Engineer: Which surface of the target does this nanobody cover?

Analyst: It sits on a mostly helical face of a bacterial acyl carrier protein, where hydrophobic side chains lie alongside charged ones. Every structure here is a prediction, and each statement about binding is computed from those structures rather than measured.

Engineer: Here is the target: MSEAAVSTLIPDIKEILAQHGRFPVENLSGADDLYNAGLTSLATVAVMLALEDKFNVEFPDTMIGRRTFRSMESIAEAITQLAA

And the starting nanobody: QVQLVESGGGLVQAGGSLRLSCAASGSKVRIDIFGWYRQAPGKQRELVAAIDSDGDTLYADSVKGRFTISRGNAKNTVYLQMNSLSVEDTAVYYCAALGLYDEDDDGYDFPYIYWGQGTQVTVSS

Predicted starting complex, target first:
Amino acid sequence: MSEAAVSTLIPDIKEILAQHGRFPVENLSGADDLYNAGLTSLATVAVMLALEDKFNVEFPDTMIGRRTFRSMESIAEAITQLAA
Amino acid sequence: QVQLVESGGGLVQAGGSLRLSCAASGSKVRIDIFGWYRQAPGKQRELVAAIDSDGDTLYADSVKGRFTISRGNAKNTVYLQMNSLSVEDTAVYYCAALGLYDEDDDGYDFPYIYWGQGTQVTVSS
């Protein structure tokens, strides 16, 4: 159930990371650490804004951090929680 | 805790320039990213520009080529140089500090964002 919801979001999240993250994402899995793969703090802000626009959500201050943006799965979980 | 103090807002004629400043003070929290956001009446707050500790910058498309964000050498100070202003730039401008890292906790996952009080920028035609 949660894995199915997460996997549904991954293609969109991956596209946003490719467009705004400024690092290669093609070979990453949903659990791979994005910061180890090259996501920067500045690119995190760009990605966050694109995600808010795409999914019509607003990340609360408590979610704006590396834990939320560590992987495509953690991003998907956060978006699922905000859309519920 | 981090305190952000903006200055430099005011009234300016279209085509003119204005320079905003933001000074960060407070505890031992290291700030990775300074940002300028703006909010016009009836609109959502939008990112205008951001700068990281390496000097890399991010700009909204609406301000590229007209606005320049920069970071001061001596202190946690950030500037926004705004050129070729138009009435569409009228908004409250907020300085923001994003720390994706808190040295006191030795963690990289501590979420925090700090906002200034805002400074009004009004562009008259």

Numbering runs sequentially along each chain, not by an antibody scheme. Where do the two meet?

Analyst: Binder I33 in CDR1 rests on target S41 and L42. In CDR2, D52 and L58 also meet target L42, with L58 reaching target A46. Framework L47 lies against target L49. In CDR3, D109 contacts target R67 and I113 contacts target D61.

Engineer: The first step combines D52P in CDR2 with L100D and Y112D in CDR3. What happens?

Analyst: Predicted affinity falls, so the starting design stays. Binder D52 originally leans on target L42, Y112 grazes target I64, and L100 has no stable partner. The variant cannot be placed reliably. Proline may strain CDR2, or the added charges may be costly near a hydrophobic surface, but the mutations cannot be separated.

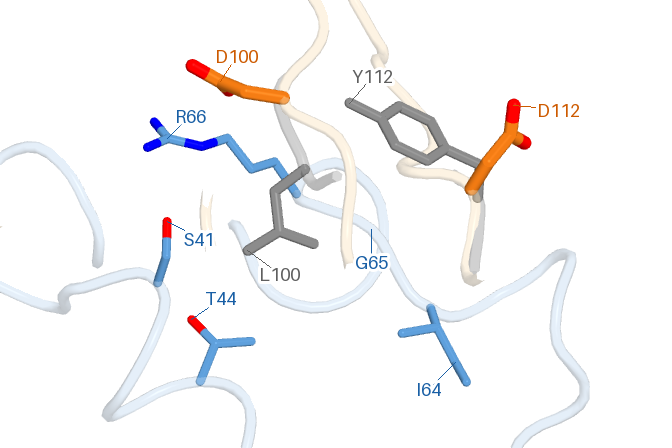
Y112D and L100D overlaid on the earlier pose, with old side chains gray, new ones orange, and target S41, T44, I64, G65 and R66 blue. Here and below, any dashes link polar atoms that lie close in one sampled model; the discussion ignores those that don't recur across predictions.

Engineer: What about I113R alone, in CDR3?

Analyst: Predicted binding is essentially unchanged, and the mutation is not kept. Isoleucine simply rests against target D61, whereas arginine forms a salt bridge with it and reaches target I64, as binder P111 now does too. The charges are complementary, yet the added contacts bring no clear benefit here.

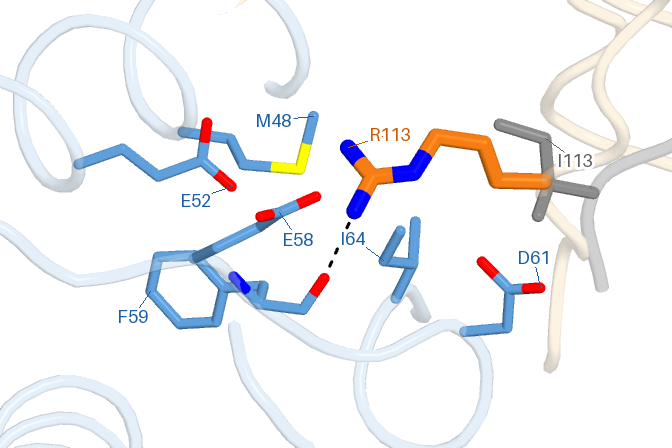
I113R with target M48, F59, D61 and I64.

Engineer: And I33V, I51V and Y112H, one in each CDR?

Analyst: Predicted affinity holds level, so none carries forward. The smaller V33 still covers target S41 and L42. V51 brushes target L42, where I51 has no lasting contact, and H112 skims target D61 and I64, where tyrosine skims only I64. The interface hardly changes.

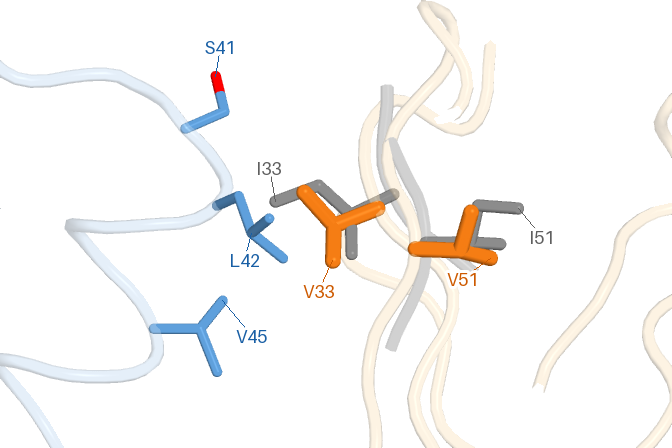
I33V and I51V near target S41, L42 and V45.

Engineer: How does I33L fare with L100N and D109E in CDR3?

Analyst: It is predicted to bind about as tightly as the start, which remains the best design so far. L33 keeps the same partners, and position 100 stays unengaged. The longer E109 turns a contact with target R67 into a salt bridge, and binder L58 picks up target L49. Exposed salt bridges often add little, because water competes for both charges, and that may apply here.

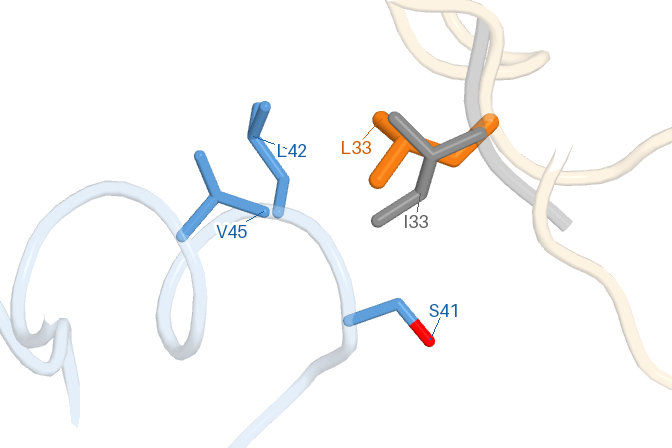
I33L beside target S41, L42 and V45.

Engineer: Next come I33V, D56N in CDR2 and G99L in CDR3.

Analyst: This variant is predicted to bind more tightly and becomes the best design so far. The contacts do not explain why: binder position 33 keeps target S41 and L42, 56 still grazes target L42, and 99 has no consistent partner before or after. Replacing glycine might stiffen CDR3, but no single mutation can be credited.

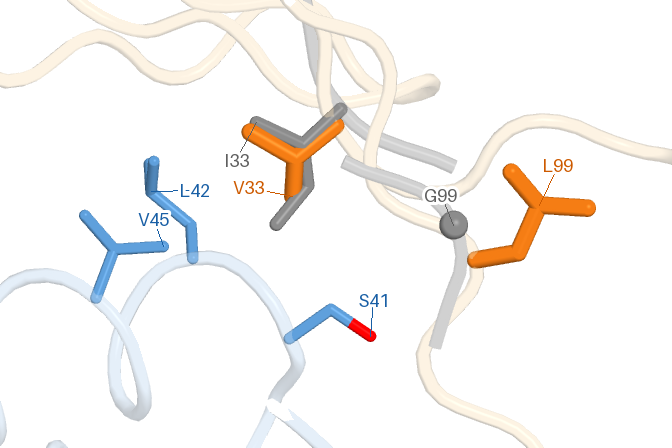
I33V and G99L with target S41, L42 and V45.

Engineer: What does I113R do on that background?

Analyst: Predicted affinity rises, and the arginine is kept. Where isoleucine only touches target D61, arginine makes a salt bridge to it, hydrogen bonds to the target F59 backbone and lies against target I64. The binder shifts, so V33 takes over target V45 from L58, while Y112 gains target T62 and a backbone hydrogen bond with target D61. The same mutation is neutral in the starting design, so its value apparently depends on the surrounding sequence allowing this fit.

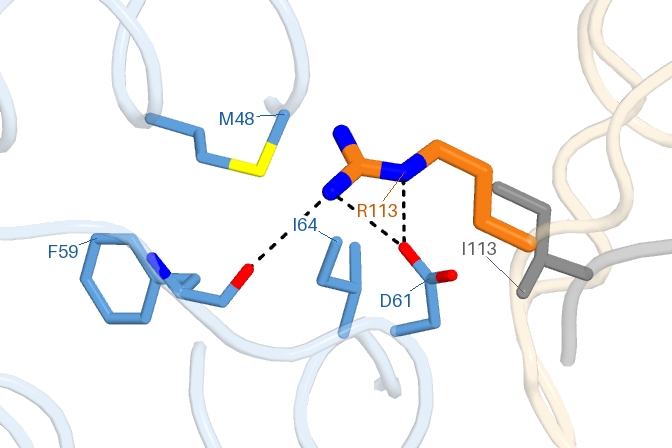
I113R among target M48, F59, D61 and I64.

Engineer: Now D102E, F110W and R113E, all in CDR3?

Analyst: Predicted affinity falls sharply, and the set is dropped. Before the change, D102 pairs with target R66, F110 brushes target T62, and R113 pairs with target D61. Afterwards no dependable arrangement emerges. Repulsion between binder E113 and target D61 is a plausible cause, though the other mutations may contribute.

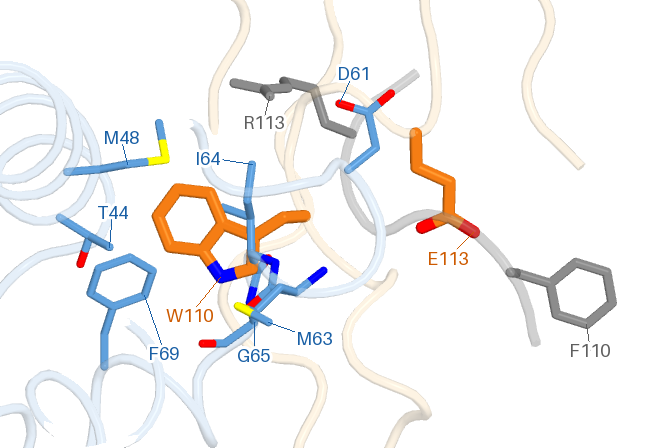
R113E and F110W overlaid on the earlier pose, near target M48, D61, I64 and G65.

Engineer: What about L58V in CDR2, with L98A and D102E in CDR3?

Analyst: That design is predicted to bind far more weakly and is set aside. Its placement is uncertain, so only the old contacts are informative: L58 covers target L42 and A46, L98 covers target I64, and D102 pairs with target R66. Shortening both leucines may remove useful hydrophobic contact, but the longer acid could also matter.

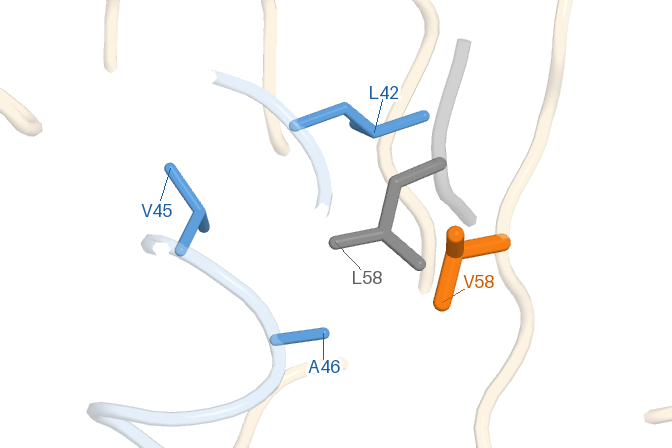
L58V with target L42, V45 and A46.

Engineer: And E103Q, P111N and R113Y, within CDR3?

Analyst: There is a large fall in predicted affinity, so none is kept. Q103 loses faint contacts with target R67 and R70. N111 trades proline's contact with target D61 for target I64 and G65, hydrogen bonding to the I64 backbone. Y113 retains only target I64, and binder Y112 loses its backbone bond to target D61. The new hydrogen bond seems a poor exchange for the network around that aspartate.

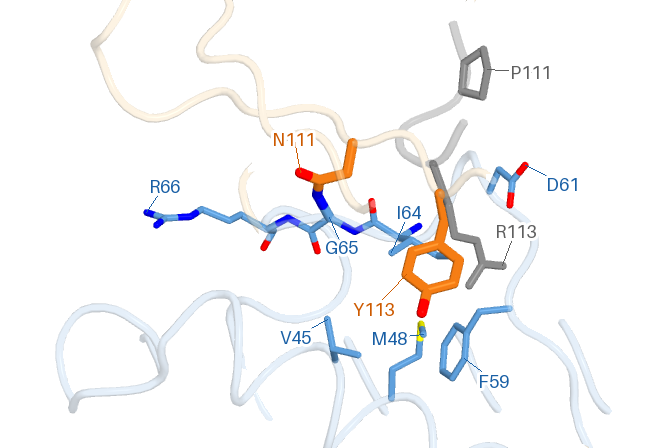
R113Y and P111N near target F59, D61, I64 and G65.

Engineer: What does R113K do alone?

Analyst: The lysine variant is predicted to bind much more weakly, so arginine stays. No trustworthy pose replaces the one that holds target F59, D61 and I64. Positive charge appears insufficient. Arginine's broad guanidinium group can donate hydrogen bonds to separate partners, which lysine's compact amine may be unable to span.

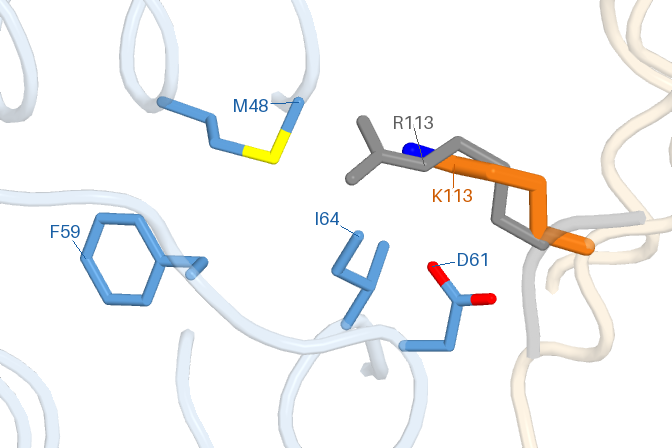
R113K with target M48, F59, D61 and I64.

Engineer: The next step is L98Y, E103Q and Y112I.

Analyst: Predicted affinity is about the same, and the best design so far stands. Binder position 98 moves from target I64 to V45, and 103 swaps glancing contacts with target R67 and R70 for one with R66. I112 preserves tyrosine's contacts with target T62, I64 and G65, plus the bond to target D61. That bond joins two backbones, which may explain why the aromatic ring is dispensable.

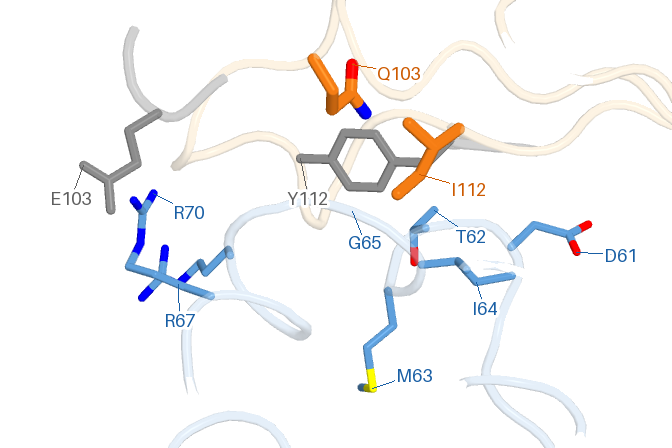
Y112I and E103Q with target D61, T62, I64, G65, R67 and R70.

Engineer: And D104N, in CDR3?

Analyst: It makes no real difference to predicted binding and is not carried forward. Neither side chain engages the target consistently, so removing the charge has no evident contact to disturb.

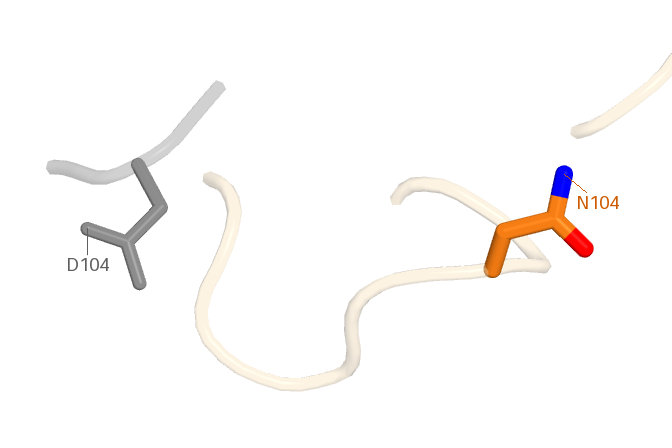
D104N, with the old binder overlaid on the new pose and no target residue near enough to draw.

Engineer: What about L100I, D102V and Y112L, in the same loop?

Analyst: Predicted affinity rises greatly, making this the best design so far. L100 touches target S41, T44 and G65, whereas I100 nestles against target Y35, S41, T44 and I64 and forms a backbone hydrogen bond with target R66. Neighbouring binder Y101 now meets target Y35 and S41, hydrogen bonding to the S41 backbone. V102 gives up the salt bridge to target R66, while L112 keeps target T62, I64 and the D61 backbone bond. Isoleucine and valine branch close to the backbone and favor extended conformations, so they may help seat the loop, but the gain belongs to all three mutations together.

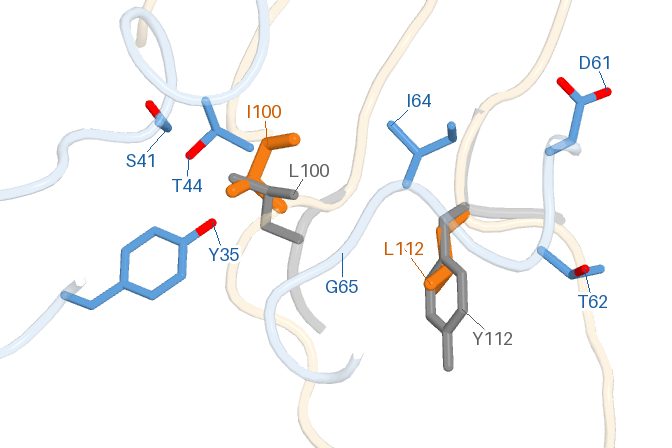
L100I and Y112L with target Y35, S41, T44, D61, T62 and I64.

Engineer: From there, what does R113L do?

Analyst: It is predicted to bind far more weakly and is discarded. Leucine keeps target I64, but the bonds to target F59 and D61 vanish. The binder moves: D32 gains a hydrogen bond to target S41, while V33 loses target V45 and I100 loses target Y35 and T44. Arginine's polar tip seems to help position the wider interface.

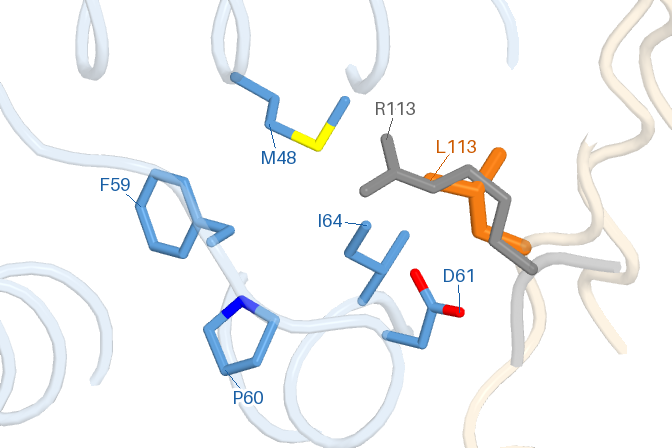
R113L near target F59, P60, D61 and I64.

Engineer: And R113M?

Analyst: Predicted affinity falls steeply, so arginine remains. Methionine is long and flexible but uncharged, and it holds none of arginine's contacts. In the altered pose, framework Q44 bonds to target E58 and binder L99 meets target S41, but binder V33, L98 and I100 lose target V45, I64 and Y35 respectively. Length alone does not appear to be enough.

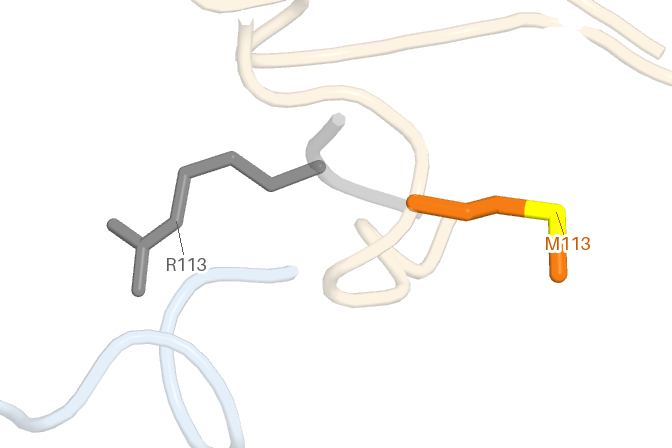
R113M, with the old binder superimposed on the new pose and no target residue within drawing range.

Engineer: How about D52Q and T57M in CDR2, together with I100V?

Analyst: Much weaker binding is predicted, with no reliable pose, and the set is not kept. Beforehand, D52 rests on target L42, T57 grazes it, and I100 sits among target Y35, S41, T44 and I64. Valine is a carbon shorter and may underfill that site, although the bulkier CDR2 residues could equally be responsible.

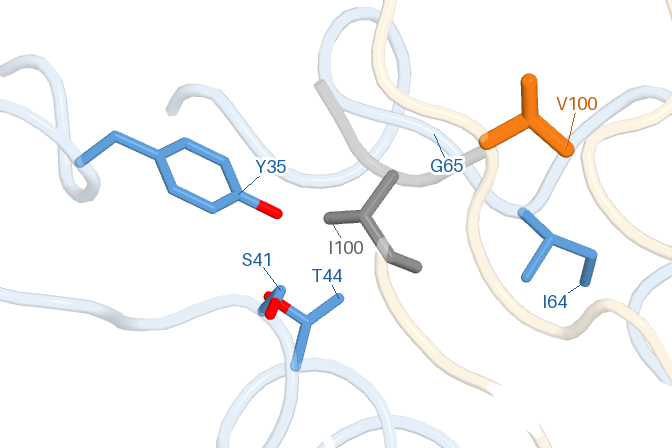
I100V overlaid on the earlier pose, with target Y35, S41, T44, I64 and G65.

Engineer: What follows from D52S, I100T and D104E?

Analyst: Predicted affinity falls a long way, leaving the best design so far unchanged. S52 only skims target L42, T100 loses isoleucine's contacts, and E104 loses a faint touch on target R67. Binder L98 leaves target I64 and Y101 loses target Y35 and its bond to target S41, though binder D32 gains a bond there. Threonine's hydroxyl may suit this seated loop poorly, but its effect is not isolated.

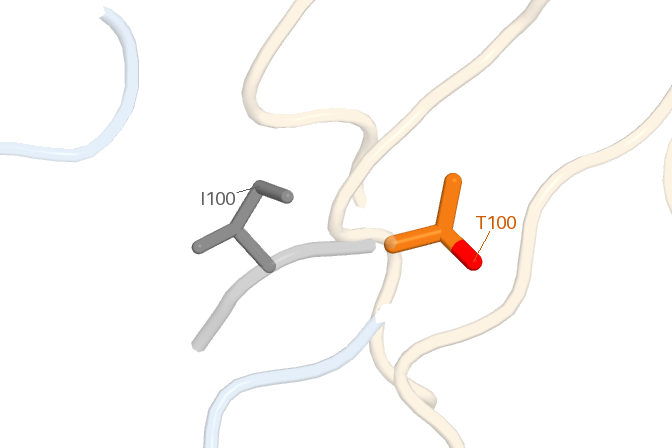
I100T, with the old binder overlaid on the new pose and no target residue close enough to show.

Engineer: What does R113K do in this background?

Analyst: It is predicted to bind far more weakly and is not adopted. Lysine still lies against target D61 and I64, but lacks the salt bridge and the bonds to the target F59 and D61 backbones. Binder I100 also loses target I64, and E103 loses its salt bridge to target R66. This suggests that arginine's geometry matters as well as its charge.

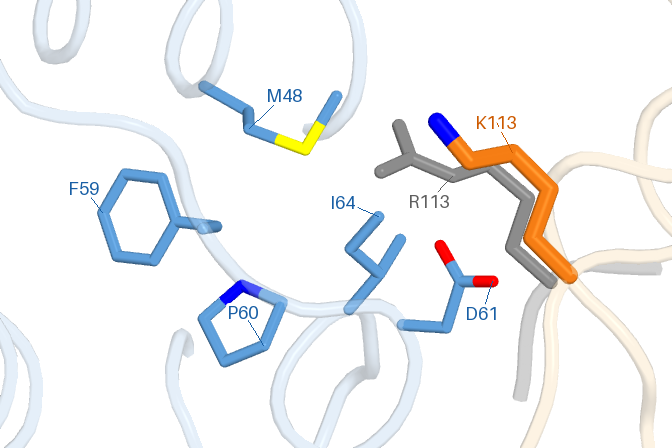
R113K beside target F59, P60, D61 and I64.

Engineer: And D52E and L58Y combined with R113K?

Analyst: Predicted affinity falls heavily, and none is retained. The variant has no convincing placement to compare with the old CDR2 contacts on target L42 and A46, or the arginine's on target F59, D61 and I64. R113K alone produces a large loss, so this says little about either CDR2 mutation.

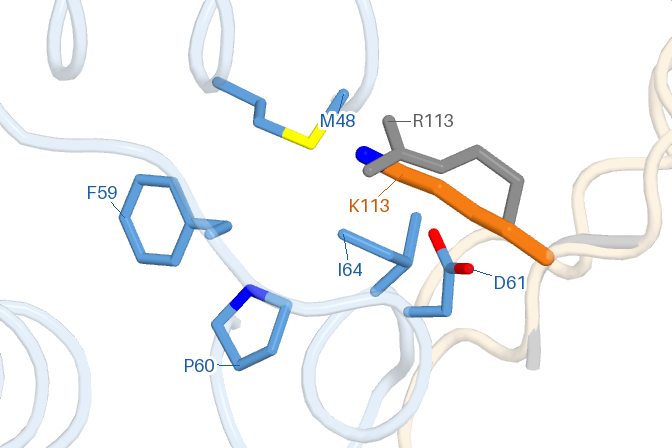
R113K overlaid on the earlier pose, near target F59, P60, D61 and I64.

Engineer: Which design is best overall?

Analyst: The one carrying I33V, D56N, G99L, L100I, D102V, Y112L and I113R. It is predicted to bind far more tightly than the start, with a confidently modelled interface. Its sequence is: QVQLVESGGGLVQAGGSLRLSCAASGSKVRIDVFGWYRQAPGKQRELVAAIDSDGNTLYADSVKGRFTISRGNAKNTVYLQMNSLSVEDTAVYYCAALLIYVEDDDGYDFPLRYWGQGTQVTVSS

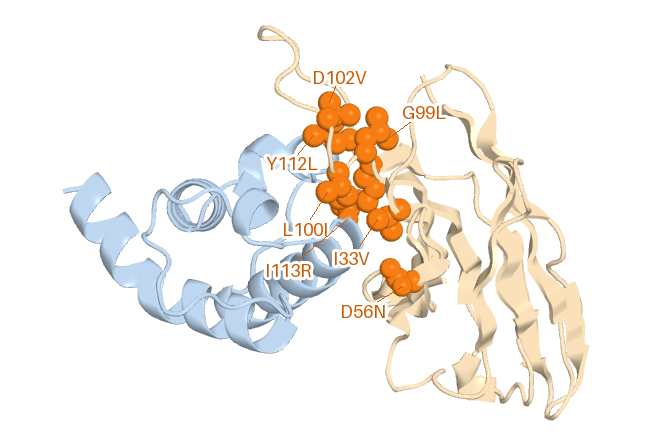
The whole final complex, with the target pale blue, the binder pale orange and side chains that differ from the start as orange spheres.

Engineer: So what does this target want from a binder?

Analyst: The predictions most clearly favor arginine at binder position 113, pairing with target D61, bonding to the target F59 backbone and lying along target I64. Its benefit depends on the surrounding sequence, but once it is seated, lysine, leucine and methionine each cost much predicted affinity. Framework W115 also hydrogen bonds to target D61, as does the backbone of binder position 112, where tyrosine, isoleucine and leucine all preserve the bond.

They also favor hydrophobic CDR3 side chains, with I100 and Y101 against target Y35 and S41, and L98 against target I64. Binder V33, L47 and L58 cover the nonpolar stretch of target L42, V45, A46 and L49. Acidic binder E103 pairs with target R66 and R70, though an extra salt bridge does not by itself ensure tighter predicted binding.

Above all, the predictions argue against replacing binder R113. More tentatively, since those mutations come only in groups, they disfavor replacing binder D52, shortening L58 and L98, or making I100 smaller or more polar.